# Nanobody variants against an Oscillatoriales anti-anti-sigma factor

The binder covers a mostly helical surface of the anti-anti-sigma regulatory factor from Oscillatoriales. Leucine, isoleucine, valine and phenylalanine make much of this surface hydrophobic, with arginines, acidic residues and short stretches of loop alongside them.

Target sequence: MTSSQAIRQPIVFQPQAGLDEATLSTIEQAVAQCDRGTLFAIDMSQVEMIDSPGLFTLVSALRTAREHGSRLAIYHLKSPVRVIFEITQLDRLFEIFDTQEAAIAAIAPELSSSNTNSDLAAA

Starting binder, a nanobody (VHH) of 117 residues: QLQLVESGGGLVQAGGSMRLSCAASGFSSYNIVGWHRQAPGKQRELVAKIIIEFTTYDDSVKGRFTISRDNTKNTVYLQMNSLKVEDTAVYYCAAITITNSGARTYWGQGTQVTVSS

The two are predicted to dock like this:
């Protein structure tokens, strides 16, 4: 970190199964304690299914991130969950990516802006 | 028992405004609620959806229609401004419940909106 405006790595959450209240509380606490412009990401690779309370958890996390001037990305959606996002059109609300690398590539240039030194831009 | 009842439809002049209401008995704040419409000879299409405070609109109604929700009354509203003849349709309230076995959509019986030129 070479300045007070240092580029940030994503803060990644990986729920183990369903999306529960403990998961939401953890995300909300992290968002509340971070500076504006922090990138948060949810790795959905271990989430096999989702229900209405689980979707509410994700939407609540998104609301919390946006209220604090932060961004929330989601990646590794499994097919059953992706279908639910498509049916509900929640794919239009969330920044959704196939992989962590895609999420970082799309967001890191926006957050790091103009710096051609890849270590500073990627960090 | 899950039930959706629409009201507020009718005849309105082009350029006018109308507010639709949907009483959503038995649905919780977890459910996504929205409005669809079906014009004569066309398939039913999404107009707007709301979950928590987040809204999604079809491009044809953005800036003219506003969806809102009053959880204390279990009611969802659709405010329609700057109405066009093309907005003539039966408007349906819909609610989506999601379980481990998938999503299910519940529909109201619909309310007619007719926009005259």

Numbering runs sequentially along each chain and follows no antibody scheme. All structures here are predicted, and every binding outcome is computed from them rather than measured.

At the start, the binder's CDR1 loop sets Tyr30 against target Ser52, Pro53 and Phe56, and Ile32 against target Thr88 and Leu90. CDR2 lies along the target helix bearing Val59 and Arg63. CDR3 reaches target Met49, Asp51, Ser52 and Leu55, as well as the helix bearing Ile84 and Ile87. Each round makes one change to the parent, meaning the best design so far.

## Round 1: Position 51

With proline in place of Ile51, predicted binding comes out far weaker than for the parent. In the parent, this CDR2 isoleucine rests on target Val59, but the variant cannot be placed on the target with confidence. Proline restricts the backbone and lacks an amide hydrogen, so it may distort the loop. The starting design remains the parent.

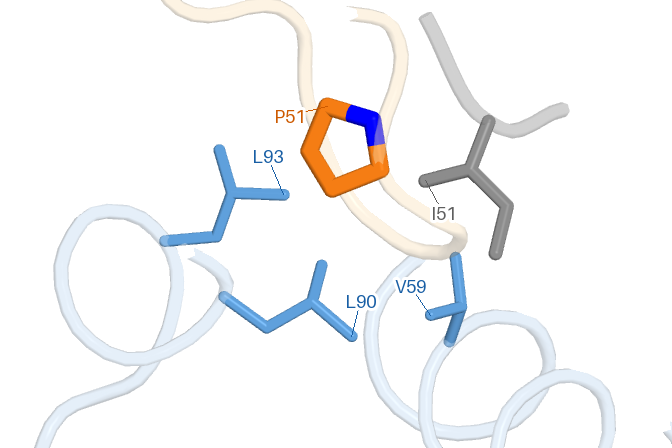
Proline (orange) in place of binder Ile51 (gray), with the variant laid onto the parent's pose beside target Val59, Leu90 and Leu93 (blue). These views use one predicted model apiece and draw its polar contacts as dashes; a bond that most other predictions lack is treated as absent in the text.

## Round 2: Position 98

Versus the parent, the variant with histidine in place of Ile98 is predicted to bind far worse. This CDR3 isoleucine sits against target Asp51, Leu55 and Ile84 while its backbone hydrogen-bonds to target Ser52. No reliable pose emerges with histidine. A flat, polar ring probably fits this largely aliphatic site poorly, and the change is dropped.

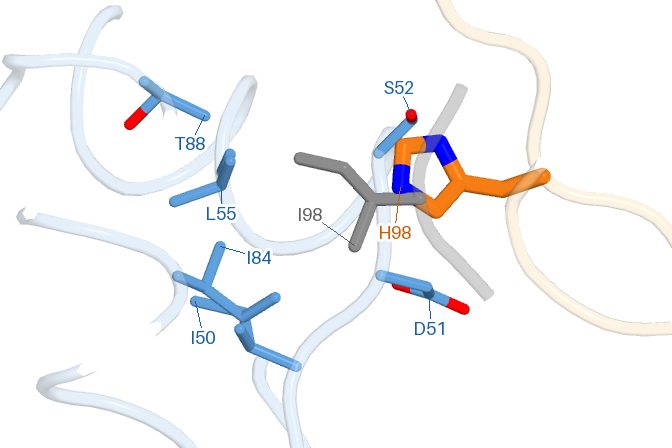
Histidine in place of binder Ile98, overlaid on the parent's pose near target Ser52, Leu55 and Ile84.

## Round 3: Position 29

Consider lysine in place of Ser29. Relative to the parent, predicted affinity is raised. The CDR1 serine only grazes target Phe56, whereas lysine lies against it. Lysine's long hydrocarbon stem plausibly covers aromatic surface that serine is too short to reach. This variant becomes the parent.

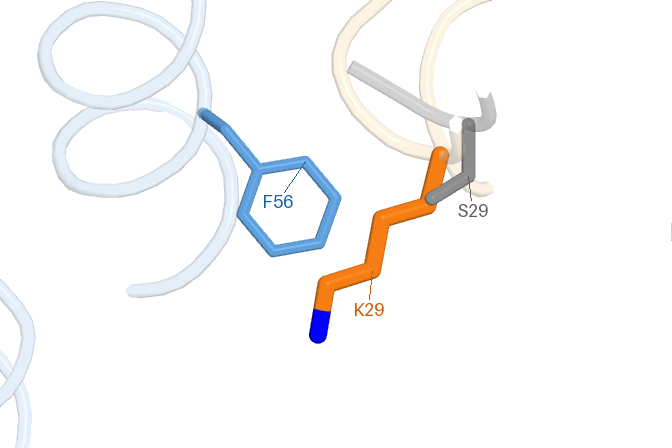
Lysine in place of binder Ser29, beside target Phe56.

## Round 4: Position 30

The binder is modified with tryptophan in place of Tyr30, and its computed affinity falls. Tyrosine contacts target Ser52, Pro53 and Phe56, while tryptophan finds no lasting partner.

The effects spread. Binder Lys29, Ile51 and Ile52 lose target Phe56, Val59 and Ser60, respectively. Binder Ile51 now meets target Leu90 and Leu93, and binder Ile32 gains target Leu55. The bulkier ring seems to push the binder into a less favorable seating, so Tyr30 stays.

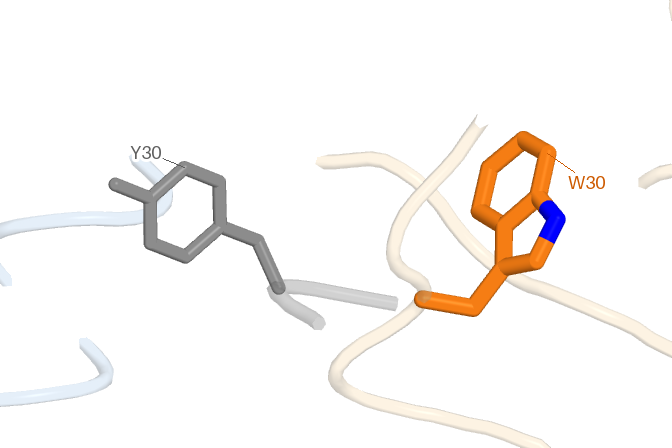
Tryptophan in place of binder Tyr30, with the parent laid onto the new pose and no target residue close enough to draw.

## Round 5: Position 55

The model says glutamate in place of Thr55 leaves the interface about as strong as the parent's. Neither side chain keeps a contact with the target from this CDR2 position, which probably explains why the added negative charge matters little. The parent is unchanged.

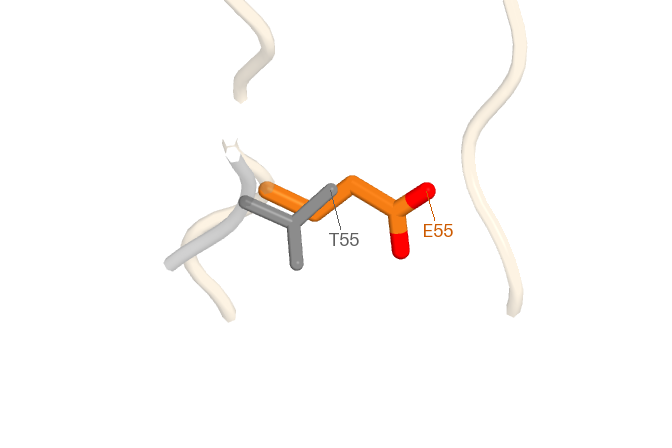
Glutamate in place of binder Thr55, with no target residue near enough to show.

## Round 6: Position 56

This round tries isoleucine in place of Thr56; binding rises above the parent's, per the model. Threonine in this CDR2 position just brushes target Gln89 and Arg92. Isoleucine settles against both and reaches target Leu93, while binder Lys49 gains a hydrogen bond to target Gln89.

Isoleucine keeps threonine's branched shape but is longer and nonpolar, which likely suits the leucine and the carbon stems of its polar neighbors. Ile56 is carried forward with Lys29.

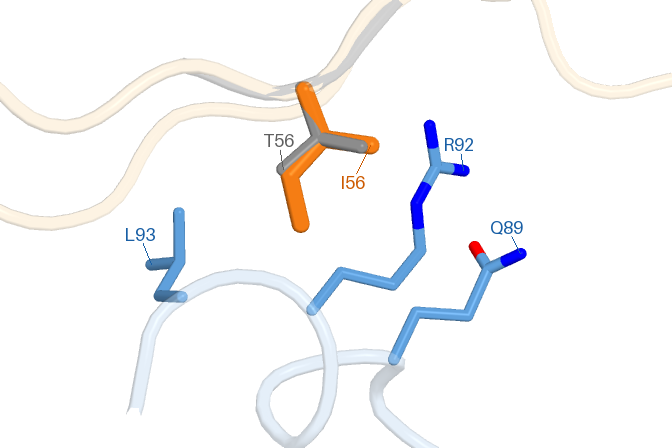
Isoleucine in place of binder Thr56, with target Gln89, Arg92 and Leu93.

## Round 7: Position 100

With valine in place of Asn100, modelled binding comes out about equal to the parent's. The CDR3 asparagine leans on target Met49, while valine only skims target Met49 and Ile50. Added hydrophobicity apparently brings little without close packing. Asn100 is retained.

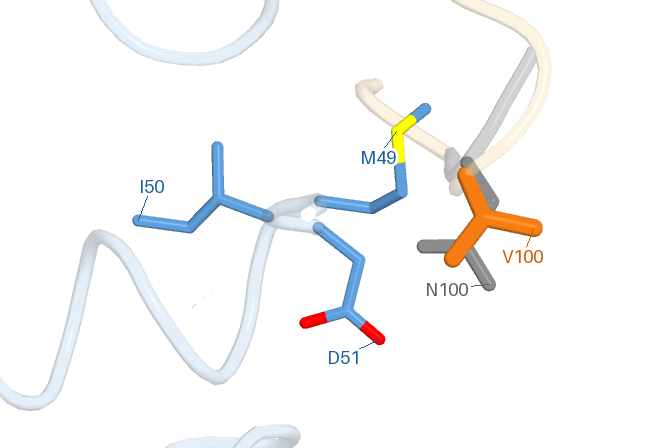
Valine in place of binder Asn100, near target Met49, Ile50 and Asp51.

## Round 8: Position 56

Versus the parent, the design with aspartate in place of Ile56 is expected to bind worse. Packing against target Gln89, Arg92 and Leu93 gives way to a salt bridge with that arginine. Binder Lys49 trades a hydrogen bond to the backbone of target Thr88 for one to the backbone of Gln89, and binder Ala103 gains contact with target Ile87.

The salt bridge probably cannot repay the lost packing and the cost of stripping water from a carboxylate. The parent keeps Ile56.

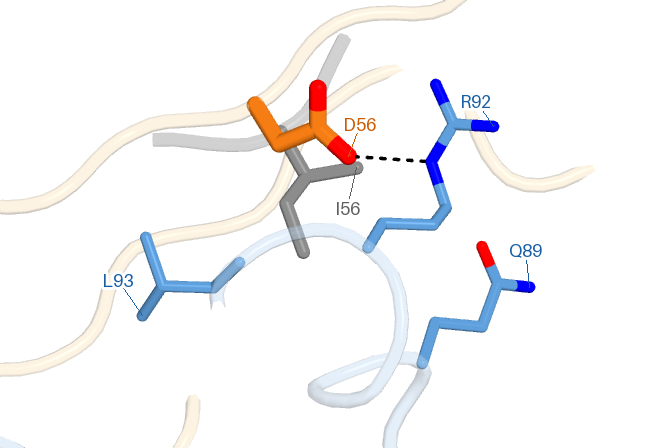
Aspartate in place of binder Ile56, with target Gln89, Arg92 and Leu93.

## Round 9: Position 32

Consider valine in place of Ile32. Predicted affinity is neither clearly raised nor lowered relative to the parent. The shorter CDR1 side chain keeps target Thr88 but loses Leu90. Meanwhile, binder Lys49 gains a hydrogen bond to the backbone of target Ile87, and binder Ala103 meets the same residue. The lost contact may be minor, or offset by these gains. Ile32 stays.

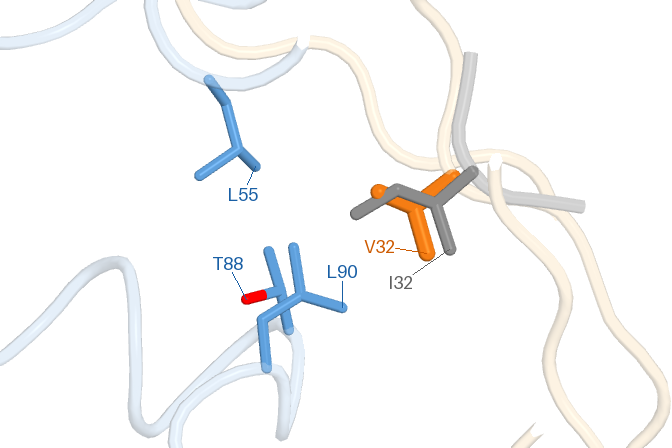
Valine in place of binder Ile32, near target Leu55, Thr88 and Leu90.

## Round 10: Position 49

The binder takes glycine in place of Lys49, and its computed affinity holds steady. This CDR2 lysine hydrogen-bonds to target Gln89 and the backbone of target Thr88. Glycine makes no persistent contact, though binder Ala103 picks up target Ile87. The lysine's bonds may be worth little on balance, since water can satisfy the same groups. The change is not adopted.

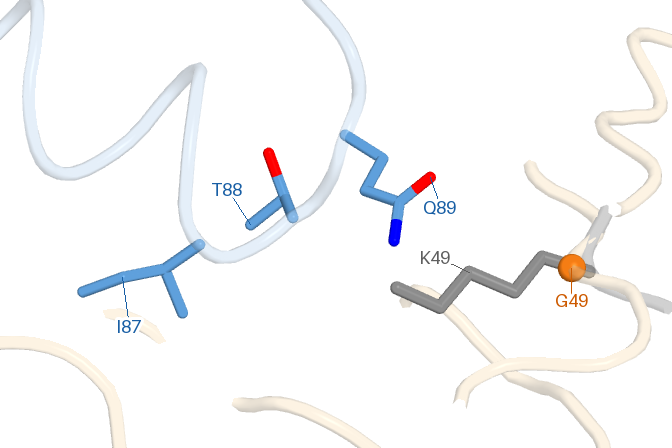
Glycine in place of binder Lys49, near target Ile87, Thr88 and Gln89.

## Round 11: Position 54

According to the model, glutamine in place of Phe54 leaves interface strength near the parent's. The CDR2 ring lies against target Val59, Leu62, Arg63, Arg66 and Leu93. Glutamine keeps target Val59 and Leu93 and hydrogen-bonds to Arg66, while binder Glu53 loses target Arg63. Where hydrophobic and charged residues meet, a polar bond can apparently stand in for some packing. Phe54 remains.

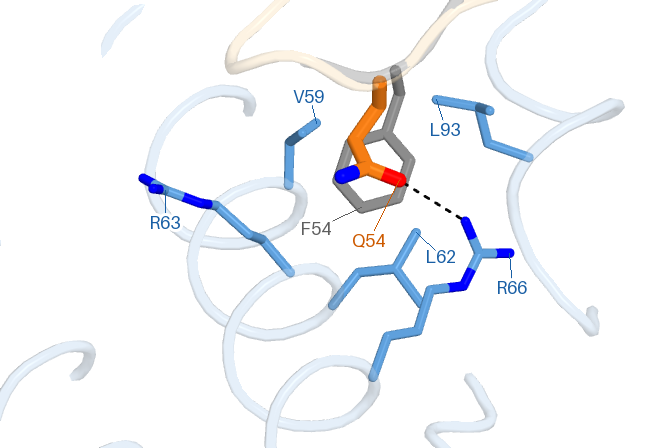
Glutamine in place of binder Phe54, with target Val59, Leu62, Arg63, Arg66 and Leu93.

## Round 12: Position 30

Next comes alanine in place of Tyr30; binding stays level with the parent's, per the model. Alanine gives up the ring's contacts with target Ser52, Pro53 and Phe56. Binder Lys29, Ile32 and Ile51 also lose target Phe56, Leu90 and Val59, respectively.

In exchange, binder Asn31 hydrogen-bonds to target Ser52, and binder Ile32 and Lys49 rest on target Leu55 and Gln89, respectively. This reseating may compensate. Tryptophan loses the same ring contacts, so their loss alone is unlikely to explain its result. The parent stands.

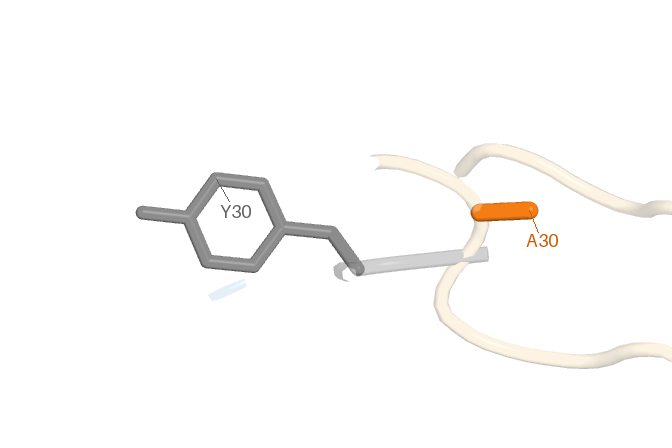
Alanine in place of binder Tyr30, with the parent overlaid on the new pose and no target residue within drawing range.

## Round 13: Position 56

With tryptophan in place of Ile56, predicted binding comes out far weaker than for the parent. Where isoleucine fits against target Gln89, Arg92 and Leu93, tryptophan makes only glancing contact with Arg92. Binder Lys49 also loses its hydrogen bond to target Gln89. The site seems to favor a compact nonpolar group, with a large rigid ring unable to settle in. Ile56 is kept.

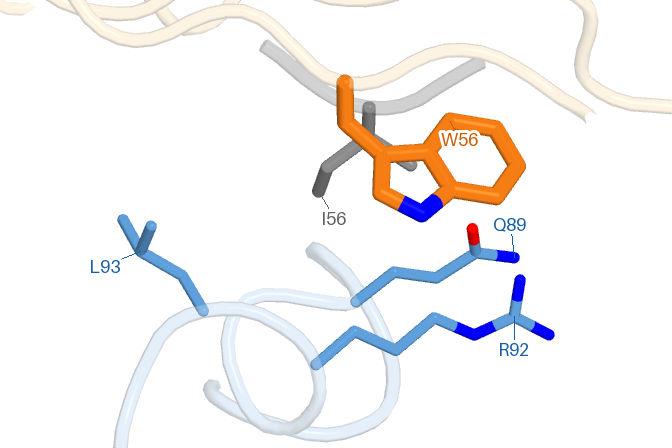
Tryptophan in place of binder Ile56, with target Gln89, Arg92 and Leu93.

## Round 14: Position 30

Versus the parent, the variant with histidine in place of Tyr30 is predicted to bind about equally well. Histidine meets target Ser52, Pro53 and Phe56, as tyrosine does. Taken with alanine and tryptophan, this suggests that the position accepts smaller residues more readily than larger ones. Tyr30 is retained.

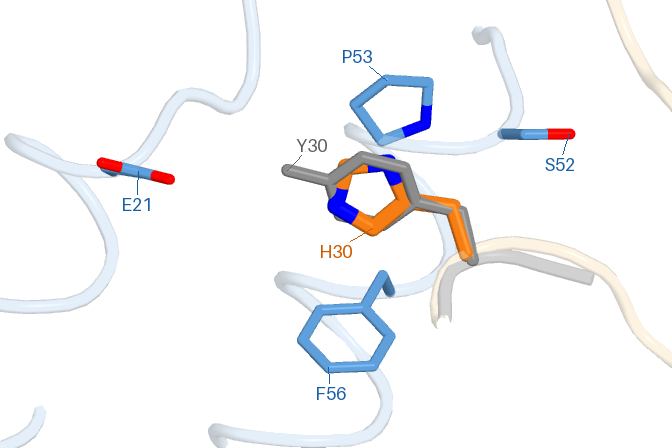
Histidine in place of binder Tyr30, near target Glu21, Ser52, Pro53 and Phe56.

## Round 15: Position 99

Consider arginine in place of Thr99. Relative to the parent, modelled affinity is raised. Both residues touch target Ile50 and Asp51 only lightly, and the gains lie elsewhere in CDR3. Binder Ile98 now packs against target Ile50, binder Asn100 forms a backbone-to-backbone hydrogen bond with that residue, and binder Ser101 meets target Met49.

Arginine may favor a CDR3 shape that lies closer along the target loop, although its own contacts do not show how. Arg99 joins Lys29 and Ile56 in the parent.

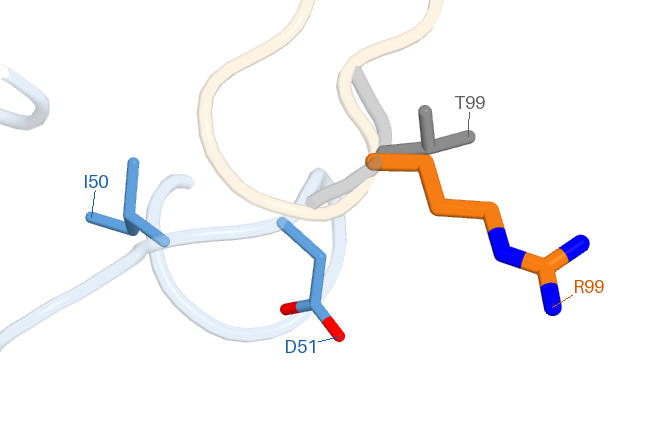
Arginine in place of binder Thr99, beside target Ile50 and Asp51.

## Round 16: Position 103

The binder receives leucine in place of Ala103, and its predicted affinity holds steady. Either residue rests on target Ile87 from this CDR3 position, and binder Ile98 loses its packing against target Ser52 in the variant. The larger side chain finds no new partner, which may be why it adds nothing. The parent keeps Ala103.

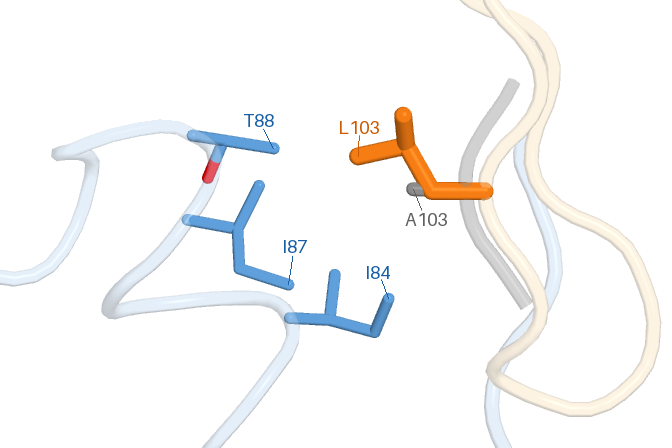
Leucine in place of binder Ala103, near target Ile84, Ile87 and Thr88.

## Round 17: Position 98

The model says leucine in place of Ile98 greatly weakens the interface relative to the parent. Leucine still contacts target Asp51, Ser52, Leu55 and Ile84, and its backbone keeps a hydrogen bond to Ser52. However, it loses target Ile50 and the backbone-to-backbone bond with target Ser52. Binder Asn100 and Ser101 also lose their hydrogen bonds to the backbone of target Ile50.

Leucine matches isoleucine in size but branches one carbon farther out. Together with the histidine result, this suggests that isoleucine's particular shape holds CDR3 in register with the target backbone. Ile98 stays.

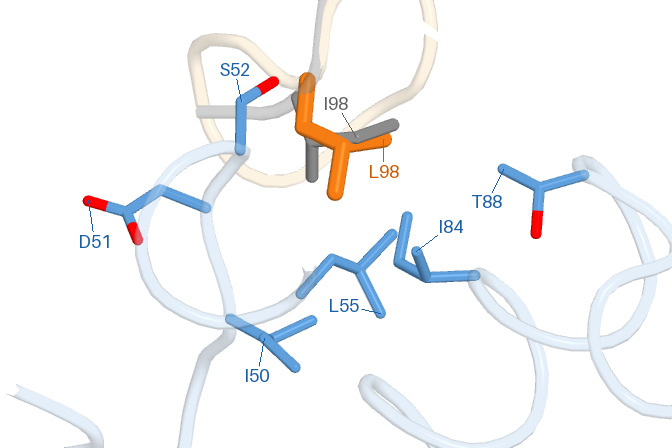
Leucine in place of binder Ile98, with target Ile50, Asp51, Ser52, Leu55, Ile84 and Thr88.

## The best design and what the target wants

The best design is the variant from round 15, with lysine in place of Ser29, isoleucine in place of Thr56 and arginine in place of Thr99. It is predicted to bind far better than the start, and its interface is modelled with confidence.

Final sequence: QLQLVESGGGLVQAGGSMRLSCAASGFSKYNIVGWHRQAPGKQRELVAKIIIEFTIYDDSVKGRFTISRDNTKNTVYLQMNSLKVEDTAVYYCAAITIRNSGARTYWGQGTQVTVSS

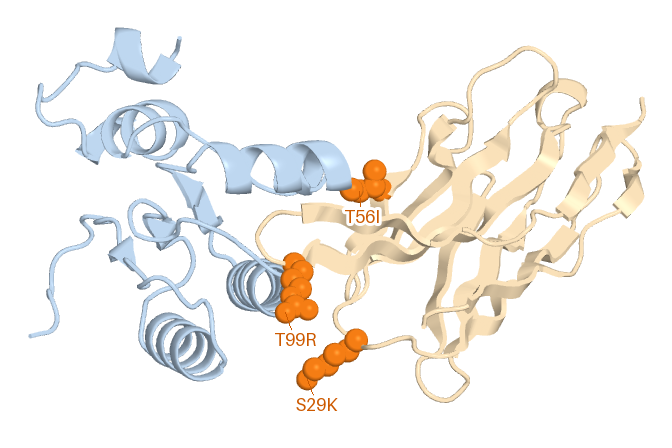
The whole final complex, with the target pale blue, the binder pale orange and the changed binder side chains Lys29, Ile56 and Arg99 as orange spheres.

The predictions favor a CDR3 anchored by Ile98 against target Ile50, Leu55 and Ile84, with its backbone bonded to target Ile50 and Ser52. Arginine at binder position 99 appears to support that arrangement indirectly. At binder position 56 they favor a compact hydrophobic side chain near target Gln89, Arg92 and Leu93, although only the Gln89 contact persists in the final model. At binder position 29 they favor lysine, probably for its reach to target Phe56.

Binder positions 32, 49, 54, 55, 100 and 103 each tolerate the replacement tried, without predicted gain, and position 30 accepts alanine or histidine. Within the binder, the predictions advise against proline at 51, tryptophan at 30, aspartate or tryptophan at 56, and histidine or even leucine at 98.